The binder covers a largely hydrophobic stretch of β-sheet, edged by charged residues, on a bacterial DDE-type integrase/transposase/recombinase.

Target sequence: AMGEISEHLLKRRFKARKPNEKWLTDVTEPKGKDGKLYLSPILDLFNREIVAYAMSRRADSEMVKEMLEKAAPRLTAKGTMLHSDQGVLYRTAGYRELLAEHSMVQS

Starting binder sequence: QLYDVYKNNKGKPIRPYGIIDLDDYEINLNPIIAELDDKKYALYLDIIIDKKTGKMTIDAEVEELKN

Backbone model:
Amino acid sequence: AMGEISEHLLKRRFKARKPNEKWLTDVTEPKGKDGKLYLSPILDLFNREIVAYAMSRRADSEMVKEMLEKAAPRLTAKGTMLHSDQGVLYRTAGYRELLAEHSMVQS
Amino acid sequence: QLYDVYKNNKGKPIRPYGIIDLDDYEINLNPIIAELDDKKYALYLDIIIDKKTGKMTIDAEVEELKN
């Protein structure tokens, strides 16, 4: 059966020790009165910096691709981890190829 | 619900700034100013960590800015 993960391990997993070690991405829908918006940010877990983002009326692979292309100039070393959930946008061959092109690790 | 997670930070506002704090598995972020369709928005982001699964998600609220 699934149990709770130890609080100590969770804190270690989600803390980065230096910039560009661990990035987080997720597609979210901030609600506005003018209609649907989707946001796909990349956040650096070391310093809470928003590394890049894309905003769109459509939550699709093009939004995520734009986000990654904007983030690429911010990379400083090989091996930056980009963590996401298991959503369909992150499970495409195109997404994995983009991460590999930039020497990133999918988490 | 998302604001129930914020209650676990006792006394912290929904849109604070400051240092990332994982004690309640919620990370408070500075807002960003973004544009879409010639409109400007303030976006307020939080990282929500589910203690049971370790899943991280990003939550956002939006405020349209007047020109």

At the start, binder residues L43, L45, I47, M56 and I58, on strands 4 and 5, lie over target L24, L39, P41 and L43. Binder strand 3 covers target Y53 and M55, while strand 2 reaches target R48. All structures and mutation effects here come from computation, and none has been measured in the laboratory.

## Mutant 1

L to D at position 22 and L to I at position 43 leave predicted binding about the same. Binder position 22 has no stable target contact in either form, while I43 keeps target L39 but loses M55. Neither mutation is kept.

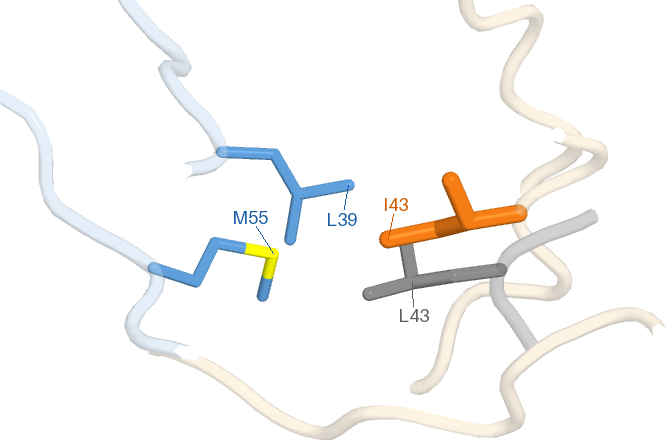
L to I at position 43, with the old side chain gray, the new one orange, and target L39 and M55 blue. Dashes in these pictures mark polar contacts in a single prediction; a bond that most other predictions lack is treated as absent in the text.

## Mutant 2

With L to F at position 29, predicted affinity rises. The leucine rests only against target R48, whereas the phenylalanine also reaches L43 and I50. The larger ring probably covers this hydrophobic patch more fully. This mutant becomes the baseline.

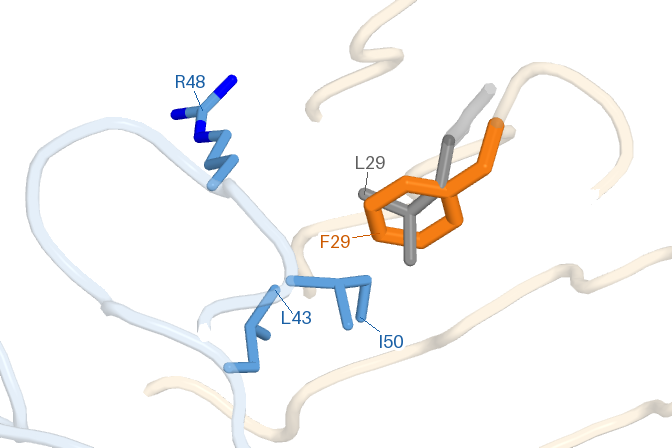
L to F at position 29, overlaid beside target L43, R48 and I50.

## Mutant 3

Y to I at position 25, I to R at position 27 and M to I at position 56 score below the baseline. Binder I56 keeps target L24 and adds F14, but the pose shifts and positions 25 and 27 lose target R48. Placing one arginine near another may contribute. The baseline stands.

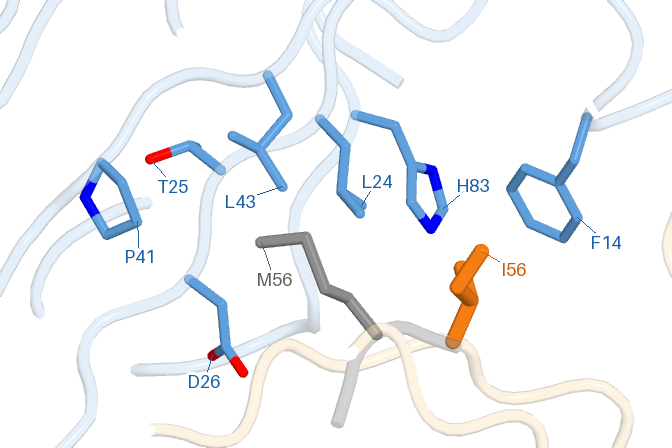
M to I at position 56, among target residues including F14 and L24.

## Mutant 4

A to Y at position 34, M to L at position 56 and E to Y at position 61 weaken predicted binding and are dropped. Binder Y34 adds target M55, L56 stays on target L24, and Y61 leans on target K31. However, binder L36 and Y41 lose M55, perhaps crowded out by Y34.

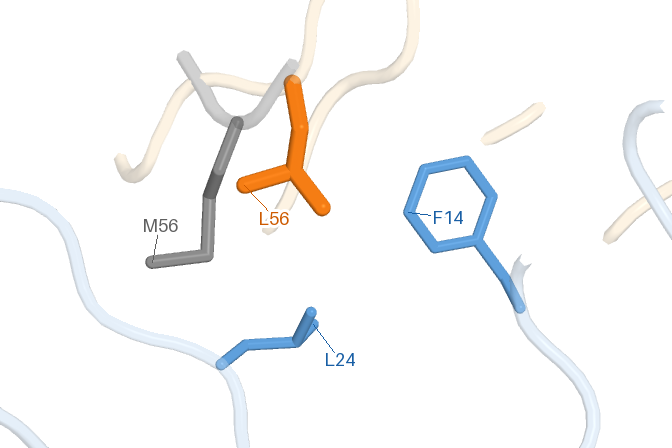
M to L at position 56, overlaid beside target F14 and L24.

## Mutant 5

The predicted effect of F to W at position 29 with I to N at position 58 is negative. Binder W29 loses the patch that phenylalanine covers, possibly through excess bulk. Binder N58 trades packing against target D26 and P41 for hydrogen bonds to T28. Both mutations are discarded.

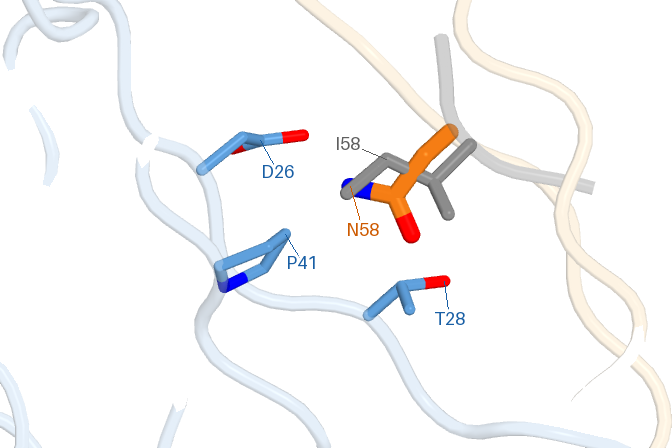
I to N at position 58, with target D26, T28 and P41.

## Mutant 6

I to Y at position 58 and V to T at position 62 give a far poorer predicted binder. In the baseline, which is retained, I58 meets target D26 and P41, and V62 meets target P30, K31 and K33. The mutant cannot be placed reliably, so crowding by the tyrosine is only a guess.

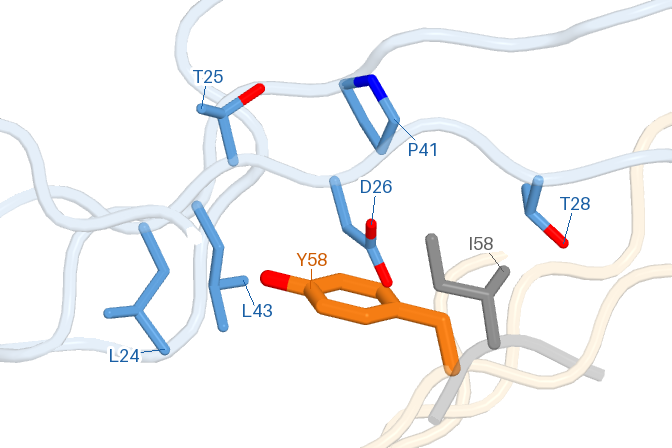
I to Y at position 58, with target residues including D26 and P41.

## Mutant 7

After L to Y at position 43, K to N at position 51 and E to D at position 64, predicted affinity falls steeply. Of the original residues, only binder L43 has steady contacts, with target L39 and M55. Tyrosine may fit badly there, but no dependable pose shows this. Nothing is carried forward.

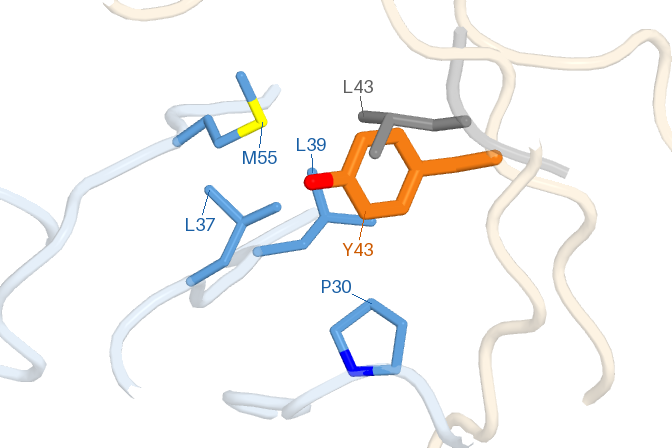
L to Y at position 43, with target P30, L37, L39 and M55.

## Mutant 8

Y to K at position 25 with G to L at position 54 scores about level with the baseline, which stays. Where glycine only grazes target F14, leucine lies against F14 and H83. The binder also shifts, losing contacts with target D26, L43 and R48, so gains and losses may cancel.

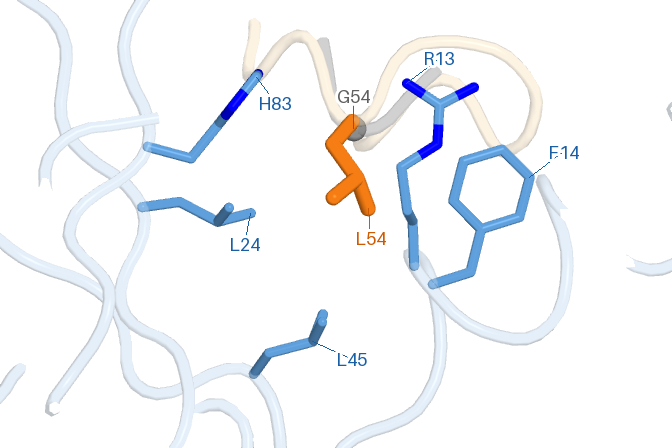
G to L at position 54, with target residues including F14 and H83.

## Mutant 9

F to V at position 29, D to P at position 37 and I to M at position 49 make predicted binding weaker. The smaller binder V29 loses target R48 and I50, and P37 gives up the salt bridge to target R57. A new contact between binder M49 and target L10 apparently cannot compensate, and the set is dropped.

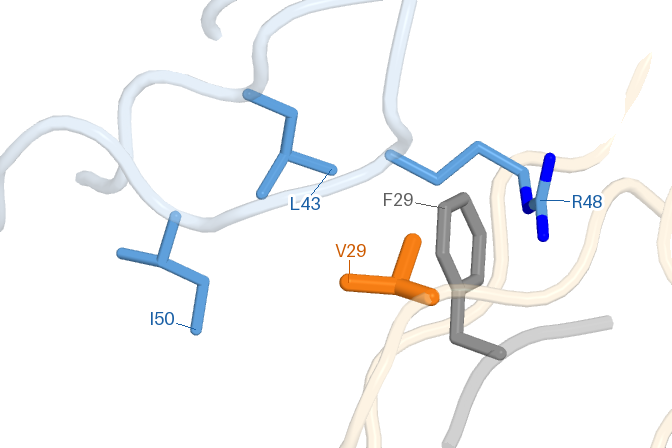
F to V at position 29, overlaid beside target L43, R48 and I50.

## Mutant 10

Y to N at position 41 and D to W at position 59 have a negative predicted effect. Binder N41 hydrogen-bonds to target K33 but no longer covers L37 and M55, while binder W59 forfeits the salt bridge to target K31. Either loss could matter, and neither mutation is kept.

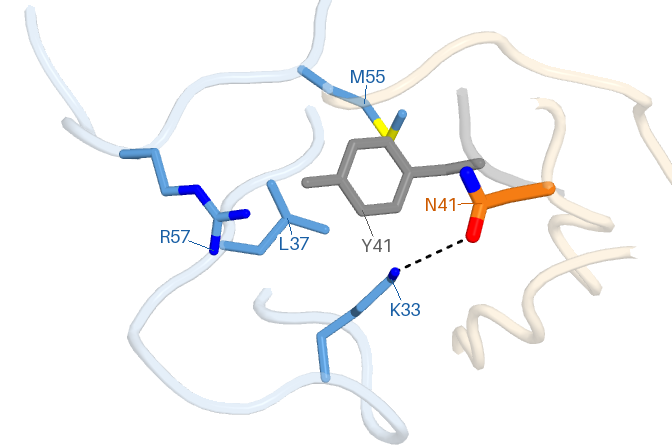
Y to N at position 41, with target K33, L37, M55 and R57.

## Mutant 11

On its own, I to N at position 58 scores below the baseline and is discarded. The asparagine again bonds to target T28 and leaves D26 and P41, and the pose shifts. Hydrogen bonds seem a poor substitute for nonpolar packing here, perhaps because the amide must first shed its water.

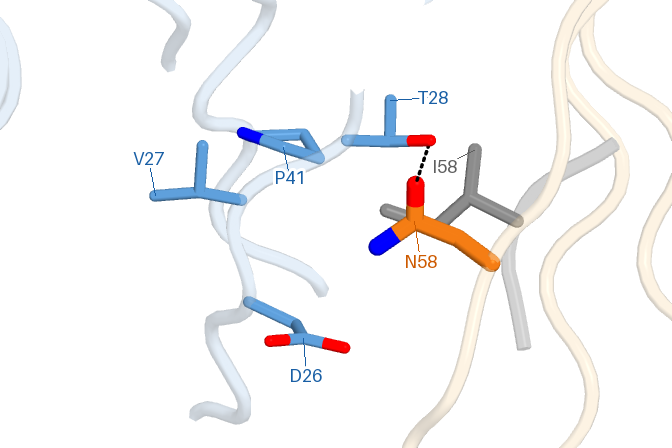
I to N at position 58, with target D26, V27, T28 and P41.

## Mutant 12

With L to S at position 22 and I to Y at position 32, predicted binding is much stronger. Binder S22 has no stable contact, and Y32 meets target Y53 as isoleucine does, though two aromatic rings may fit together better. The pose shifts, bringing binder I19, Y25 and L43 onto target R48, L45 and Y53, respectively. Both mutations enter the baseline.

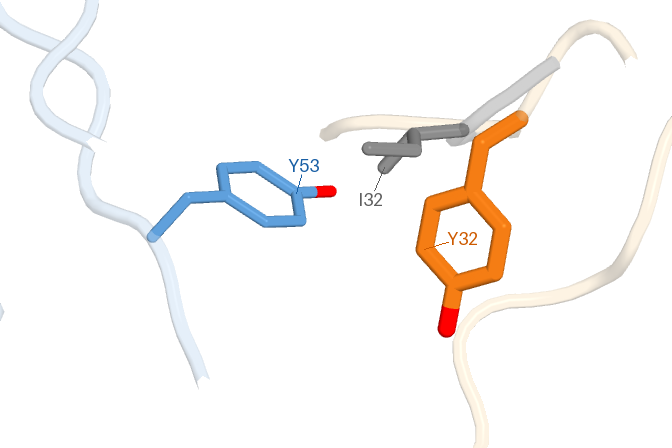
I to Y at position 32, with target Y53.

## Mutant 13

Reverting Y to I at position 32 makes predicted affinity fall sharply. Isoleucine touches target I50 and Y53, but the pose moves, and binder I19 and Y25 lose their contacts. Since S22 is still present, this points to the tyrosine as the main source of the preceding gain. The baseline keeps Y32.

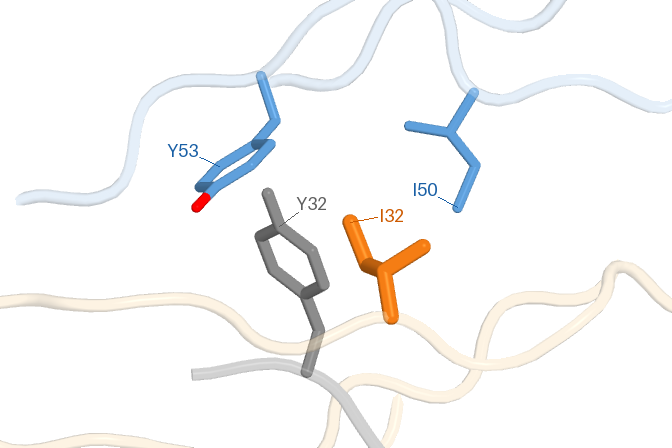
Y to I at position 32, with target I50 and Y53.

## Mutant 14

P to W at position 16 yields a much poorer predicted binder and is rejected. The proline, in a binder loop, nestles against target R48 and E49, whereas tryptophan finds no lasting contact. Proline's compact, rigid ring probably helps hold the loop against the target.

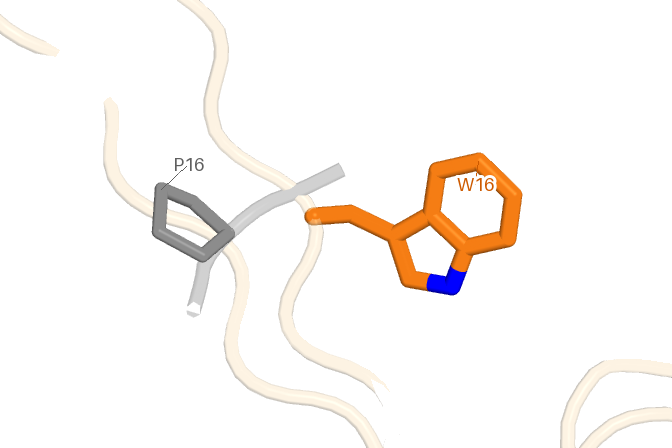
P to W at position 16, with the old binder laid onto the new pose.

## Mutant 15

D to V at position 24, Y to I at position 32 and G to L at position 54 score above the baseline, and all are carried forward. Binder V24 has no steady contact, and I32 stays on target Y53. Binder L54 settles among target F14, L24, L45 and H83, where glycine makes only glancing contact. Filling this pocket plausibly helps, but the mutation is not isolated, and it accompanies no net gain in mutant 8.

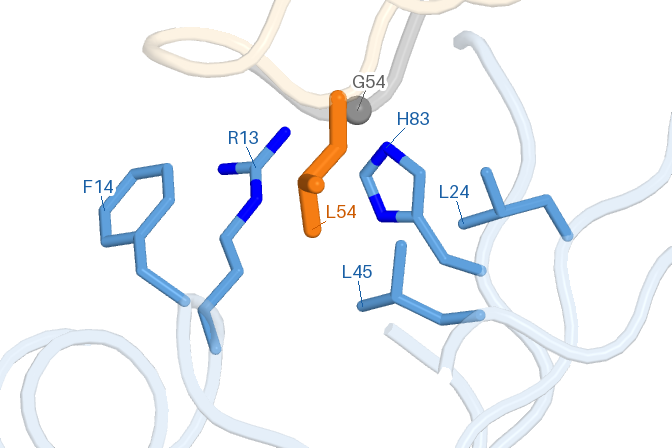
G to L at position 54, with target F14, L24, L45 and H83.

## Mutant 16

For I to D at position 27 with Y to W at position 41, the predicted effect is strongly negative. Binder D27 loses target L43 and R48. Binder W41 still covers target L37 and M55 but lacks tyrosine's hydrogen bond to R57. As the pose shifts, binder G11 and P13 also lose target R74. Neither mutation is kept.

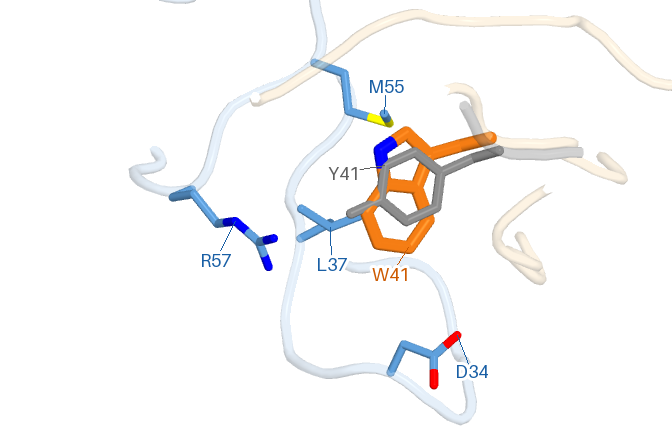
Y to W at position 41, with target D34, L37, M55 and R57.

## What the predictions favor

Mutant 15 is the best design overall, with a confidently modelled interface and far stronger predicted binding than the start. It carries S22, V24, F29 and L54.

Final binder sequence: QLYDVYKNNKGKPIRPYGIIDSDVYEINFNPIIAELDDKKYALYLDIIIDKKTLKMTIDAEVEELKN

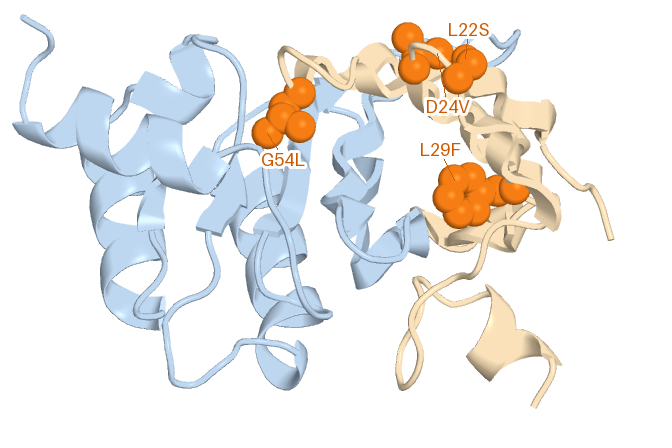
The final complex, with the target pale blue, the binder pale orange and side chains that differ from the start as orange spheres.

The predictions favor a hydrophobic binder face with closely matched side chain sizes. This means phenylalanine at position 29 over target L43 and I50, isoleucine at 58 against target P41, and leucine or isoleucine at 43 on target L39. Leucine at 54 appears to suit the pocket by target F14, depending on context. Tyrosine at 32, against target Y53, beats isoleucine in a direct comparison, although the best design lacks it.

Around this core, the favored design keeps P16 against target R48 and E49, nonpolar I27 on target L43 and R48, and Y41 over target L37 and M55. Binder D37 and D59 pair with target R57 and K31. Apart from P16, support for these comes from combined mutations.

The clearest things to avoid are asparagine at 58, despite its hydrogen bonds, and tryptophan at 16. More tentatively, the predictions disfavor a charge at 27, valine or tryptophan at 29, and tyrosine at 43 or 58.